Nanobody variants against a Collimonas TfoX N-terminal domain protein

A tyrosine on a helix near the N terminus is the only aromatic residue at this site on the target, a TfoX N-terminal domain protein from Collimonas. Nonpolar and acidic side chains surround it. All structures and outcomes here come from computation, not measurement.

Target sequence: MSRNDAIIDYIRELLEPFGAISARRMFGGYGIYHDSVMIGLVADSTLFLKTDELTRPQFAAAGCRPFVTESKGKPIEMSYWSAPEDAMDSANAMTPWARLAYAAAVRKANAKPAPKASKTRSR

Starting nanobody: QVKLEESGGGSVQAGGSLRLSCAASGHLFRIYAMGWFRQVPGKEREGVARIRSGDGNTWYADSVRDRFTISQDNAKNTVYLQMNSLKLEDTAIYYCTLIQRSPSSRTRLEVVWGQGTQVTVSS

Backbone model:
């Protein structure tokens, strides 16, 4: 199958030691999937990786920024954050971040909906 | 501006060999990968070979694996494609590609394409 998006080809190769990925057009860009779970997206020629509350501090410390979109005219920060700059240099550098993204995606897929914070005060 | 200068194309009989070269010059920043795509008129452009600058890892399309070899000279920002055992179906315009980090963003990728060089394989 011919591919005519060099960025997607590069990202697939960068993620190869982590595992096989597929790209599916969405959101004016591409969704990036591993094991049928969405672990990232490409928008505006930028790779964003799935995060959650457990992993987001690491992305923030690396200087990563959230993907921002609009809903009803207001900006909405998505749970996807840009890949660290140095992770784009090599598959070895990318792999730990891809594992964090996959773990976050799997946790979301497996989690029961958490109840909203109750009005009960905690210490 | 980044410029890609391809050379080494031409006509050859089936079973013969050609060596393509592509030198990058101009406003280079951080090169992530260089490679080759090809296009037969009326068909979609397809990836042929790619080499990652950071770790030297290579990728090849199945149709060219074991016949084509990509290599780089990072001191010259140059990539080469050695094409052996050429077949009629290798006839195409070959485009050099370069992927680098955008000079204007820490996360945005930039793709540069060469003008293409014709390879014609005859029986």

Numbering is sequential along each chain and follows no antibody scheme. In the starting model, binder Y32, A33, R52 and I99 gather around target Y10, while binder L109 and V111 cover target I7. Binder arginines pair with target D9, E13, D44, E85 and D89. Each variant is made from and compared with the current lead, the best design so far.

With I99L in CDR3, the binder is predicted to bind the target better. Isoleucine touches target A6 and Y10, whereas leucine keeps only Y10. The contacts do not explain the gain, though moving the side-chain branch away from the backbone may ease the fit. I99L is carried forward.

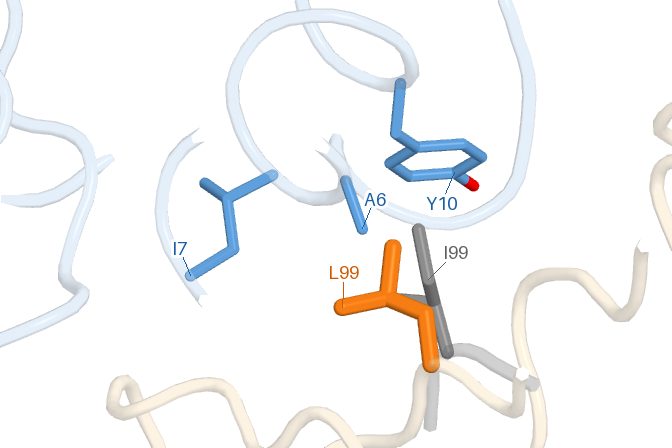
I99L beside target A6, I7 and Y10, with the old side chain gray, the new one orange and target residues blue. Dashes in these pictures mark polar contacts in a single prediction; the text counts only contacts that most of the models share.

Upon R106G/L109Y/V111L in CDR3, the complex is expected to form less readily. Glycine gives up a salt bridge to target E85, tyrosine trades target M88 for V42, S45 and T46, and L111 keeps target A6 but loses I7. The cost cannot be assigned to one mutation here, and none is kept.

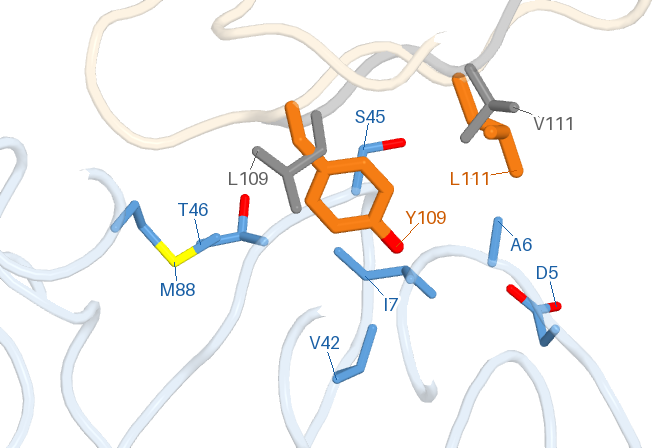
L109Y and V111L near target A6, I7, V42, S45, T46 and M88.

Once A33N is introduced in CDR1, the modelled interaction strengthens. Alanine rests against target Y10, which asparagine only grazes. Nearby, binder R52 leaves Y10 and exchanges a hydrogen bond to the backbone of target E13 for a salt bridge with that residue, so the benefit may be indirect. A33N joins the current lead.

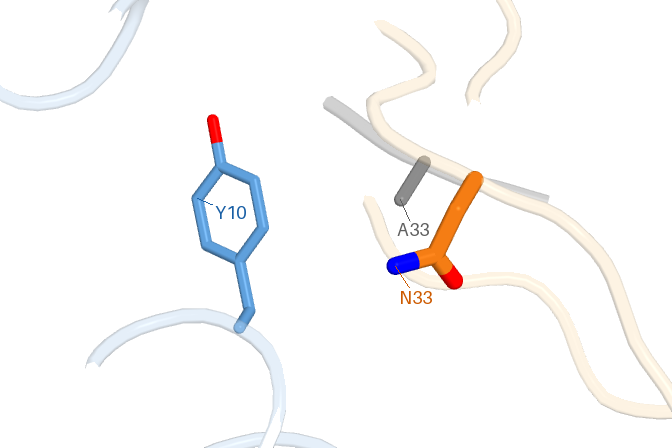
A33N beside target Y10.

In comparison to the current lead, the binder carrying R30D/Y32E/R101Q shows a large loss of predicted affinity. In the lead, R30 of CDR1 pairs with target D89, and R101 of CDR3 with target E85 and D89. Binder Y32 lies against target Y10, M88 and D89, hydrogen bonding to D89 and the M88 backbone. The variant cannot be placed reliably and is dropped. Repulsion between the new carboxylates and this acidic patch is a plausible contributor.

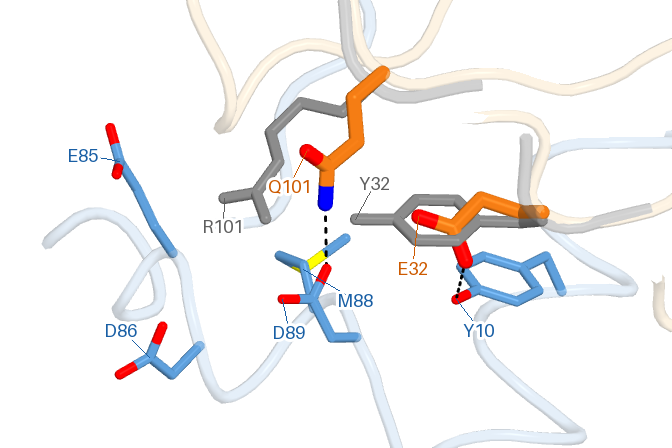
Y32E and R101Q with target Y10, E85, M88 and D89.

The predicted affinity conferred by R30K/Y32Q/R101Y trails that of the current lead by a wide margin. K30 pairs with target E85 and D89, Q32 hydrogen bonds to target Y10, D89 and the M88 backbone, and Y101 leans on target E85 and M88 without the arginine's salt bridges. The pose shifts, and binder L109 loses target M88. The new contacts apparently cannot replace the original arrangement of ring and charges, and the lead stands.

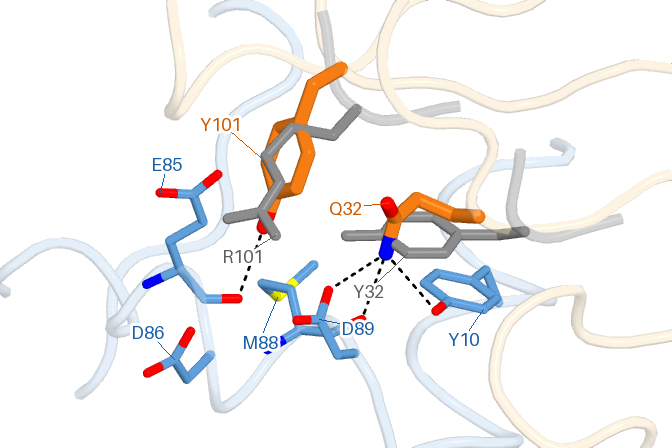
Y32Q and R101Y with target Y10, E85, M88 and D89.

With N57R in CDR2, the binder is predicted to bind about the same. Asparagine has no consistent target contact, and arginine merely brushes target E16, while binder R52 loses its salt bridge to target E13. Extra charge at this edge seems to offer no net benefit and is not kept.

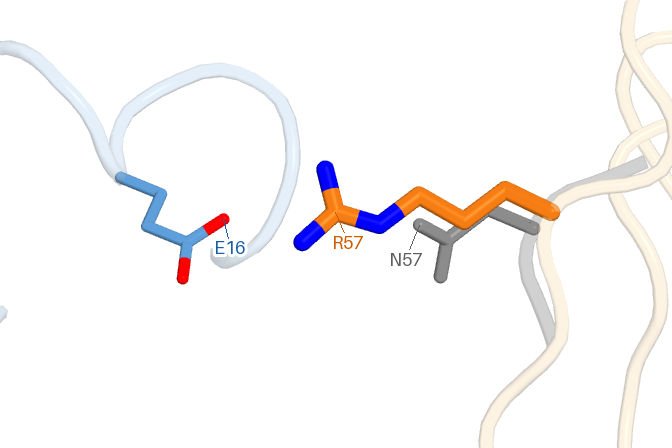
N57R near target E16.

Upon L109Y alone, the complex is expected to form less readily. Leucine sits against the nonpolar target residues I7 and M88. Tyrosine keeps I7 and the main-chain hydrogen bond to target S45, but leaves M88 for V42, S45 and T46. The binder shifts and its V111 loses target A6 and I7, suggesting that the ring is too bulky here. Leucine stays.

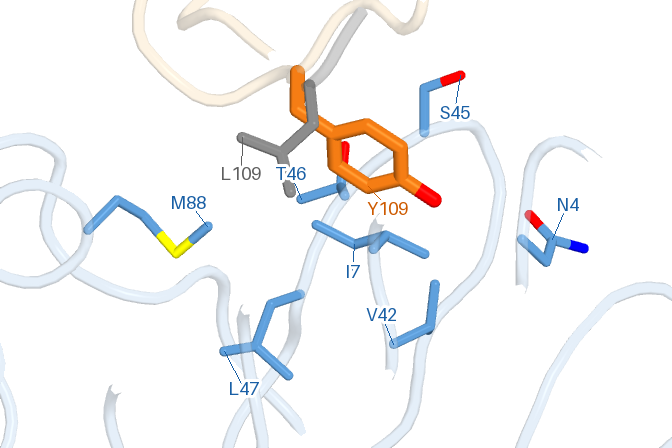
L109Y among target I7, V42, S45, T46 and M88.

Once R101G is introduced, the modelled interaction weakens. Glycine makes no lasting contact, forfeiting the salt bridges to target E85 and D89 and a hydrogen bond to the E85 backbone. Binder Y32 also loses D89. Binder R106 picks up a salt bridge to D89, apparently without compensating, and R101 is retained.

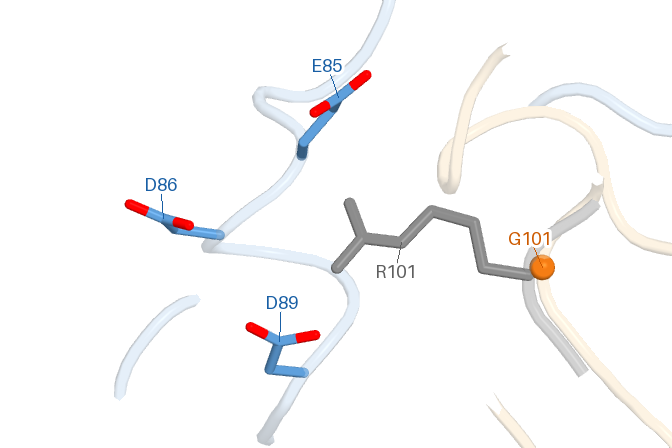
R101G near target E85, D86 and D89.

In comparison to the current lead, the binder carrying V111L shows essentially no change in predicted affinity. Both side chains cover target A6 and I7, so this spot seems to tolerate a slightly larger aliphatic group, although binder framework residue G47 loses its main-chain hydrogen bond to target R3. Valine stays.

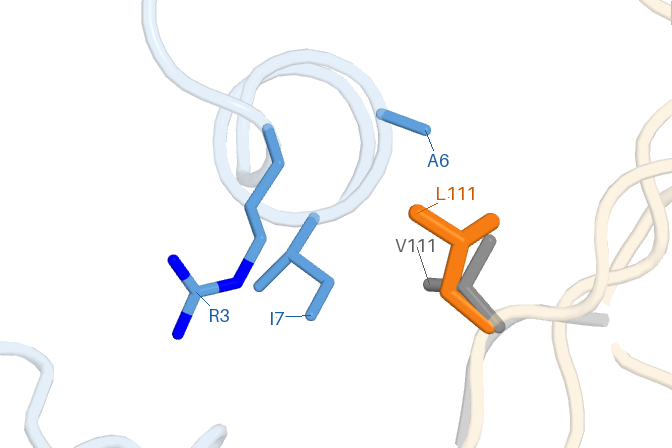
V111L beside target R3, A6 and I7.

The predicted affinity conferred by Y32P/T107Q/L109I falls far below that of the current lead. Proline loses all of the tyrosine's contacts with target Y10, M88 and D89. In CDR3, Q107 hydrogen bonds to target S82, which threonine only skims, and I109 adds target Y10 and I11 to I7 and M88. Losing Y32 is the likeliest cause, though it is not isolated. The variant is discarded.

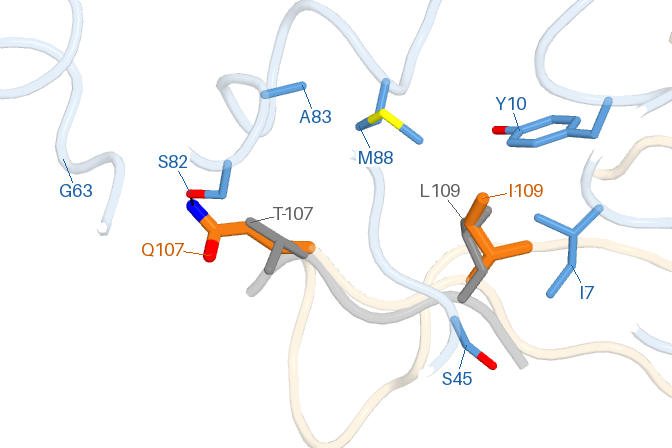
T107Q and L109I with target I7, Y10, S45, S82 and M88.

With the reversion L99I in place, the binder is predicted to bind worse. Isoleucine regains target A6 alongside Y10, but binder Y32 loses its hydrogen bond to target D89, and framework residues F37 and G47 lose contacts with target N4 and R3, respectively. Leucine may let the wider interface settle better, and it remains.

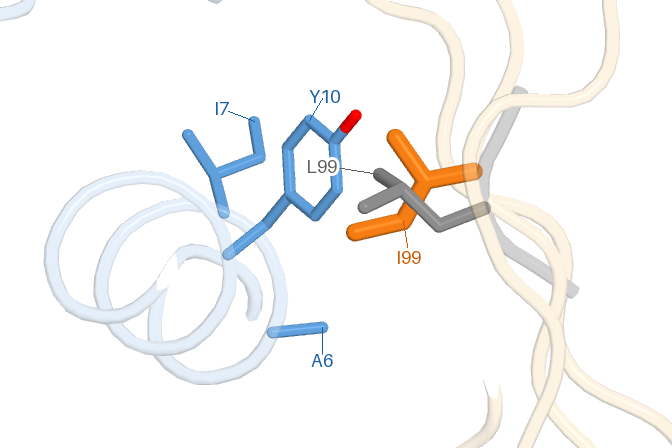
L99I beside target A6, I7 and Y10.

Upon R30L/S105R/R106G, the complex is expected to form more readily. L30 and G106 give up salt bridges to target D89 and E85, respectively, and barely reach those residues. Position 105 in CDR3 has no stable target contact before or after. The contacts do not explain the gain, but the lost bridges appear dispensable, perhaps because binder R101 still pairs with both acids. This variant becomes the current lead.

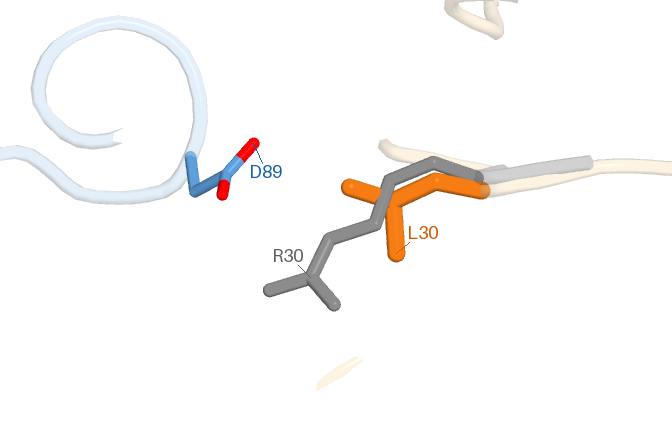
R30L near target D89.

Once N33V/L99I/V111L is introduced, the modelled interaction weakens. V33 makes fuller contact with target Y10, I99 moves from Y10 to target A6 and I7, and L111 keeps the valine's partners. Binder framework residues F37, E44 and G47 lose their contacts with target N4 or R3. The result agrees with L99I alone, although the other mutations may contribute. None is adopted.

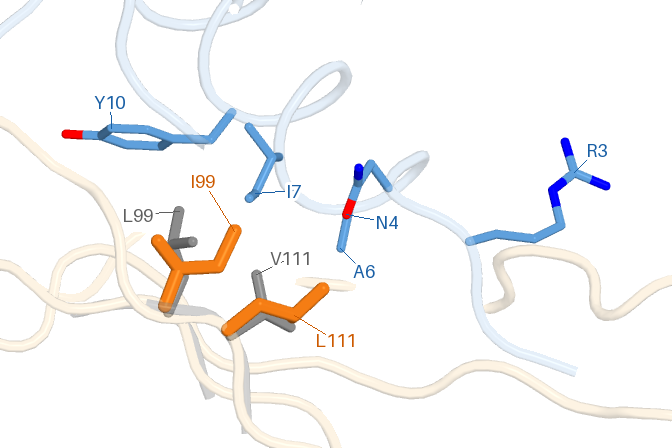
V111L and L99I with target R3, N4, A6, I7 and Y10.

In comparison to the current lead, the binder carrying R50L/G106I/L109F shows a large loss of predicted affinity. Leucine cannot form the salt bridges that R50 of CDR2 makes with target D9 and E13. Isoleucine adds bulk where glycine skirts target E85, and phenylalanine puts a ring where leucine fits against target I7 and M88. Any of these could matter, since no dependable binding geometry emerges. The lead is unchanged.

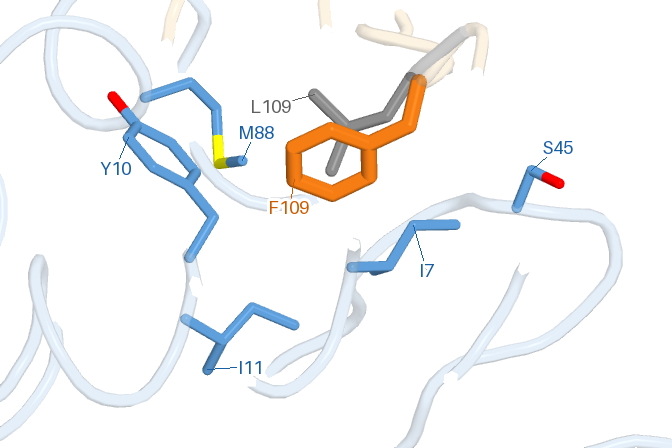
L109F with target I7, Y10, I11, S45 and M88.

The predicted affinity conferred by L30I/Y32G/L99Y lags far behind that of the current lead. Binder L30 hardly meets target D89, but glycine removes the ring spanning target Y10, M88 and D89, and Y99 may crowd Y10 where leucine fits. These explanations are tentative because the variant's placement is uncertain, and it is set aside.

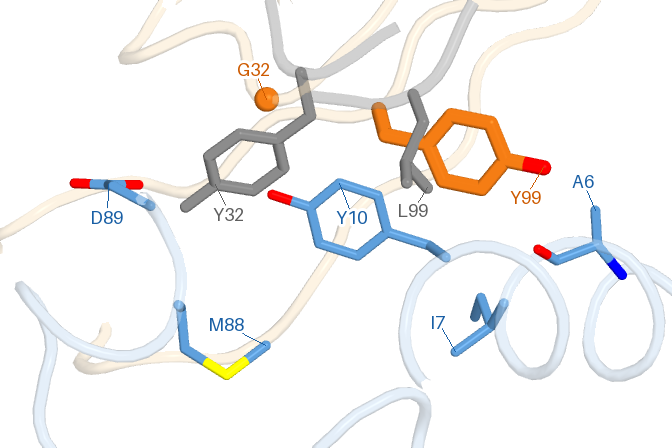
L99Y and Y32G with target A6, I7, Y10, M88 and D89.

The best design overall carries R30L/A33N/I99L/S105R/R106G. It is predicted to bind far better than the starting nanobody, and its interface is modelled with confidence.

Final sequence: QVKLEESGGGSVQAGGSLRLSCAASGHLFLIYNMGWFRQVPGKEREGVARIRSGDGNTWYADSVRDRFTISQDNAKNTVYLQMNSLKLEDTAIYYCTLLQRSPSRGTRLEVVWGQGTQVTVSS

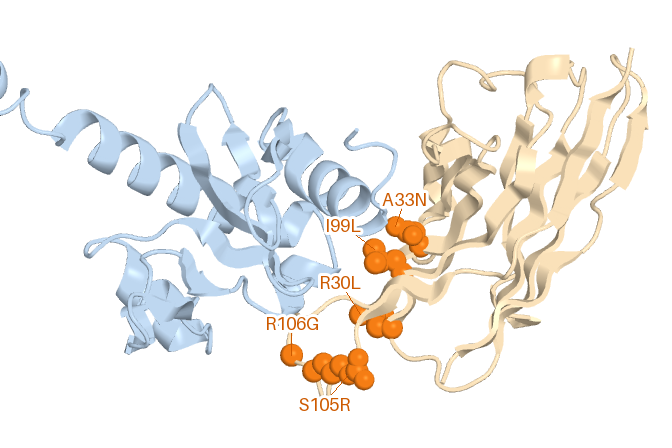
The final complex, with the target pale blue, the binder pale orange and side chains that differ from the start as orange spheres.

The predictions favor a binder that covers the target's nonpolar patch with aliphatic side chains: leucine rather than isoleucine at 99 against target Y10, leucine at 109 against target I7 and M88, and valine or leucine at 111 over target A6 and I7. Binder Y32 combines ring contacts with hydrogen bonds to target M88 and D89, and asparagine is preferred to alanine at 33.

Around this patch, the predictions favor well-placed arginines over added charge as such. Binder R101 serves target E85 and D89, while R50 pairs with target D9 and E13 and R108 with target D44, though only R101 is tested alone. Arginines at 30 and 106 appear unnecessary. The changes to avoid are removing R101, placing an aromatic ring at 109 and, on the evidence of combined mutations only, replacing Y32 or R50.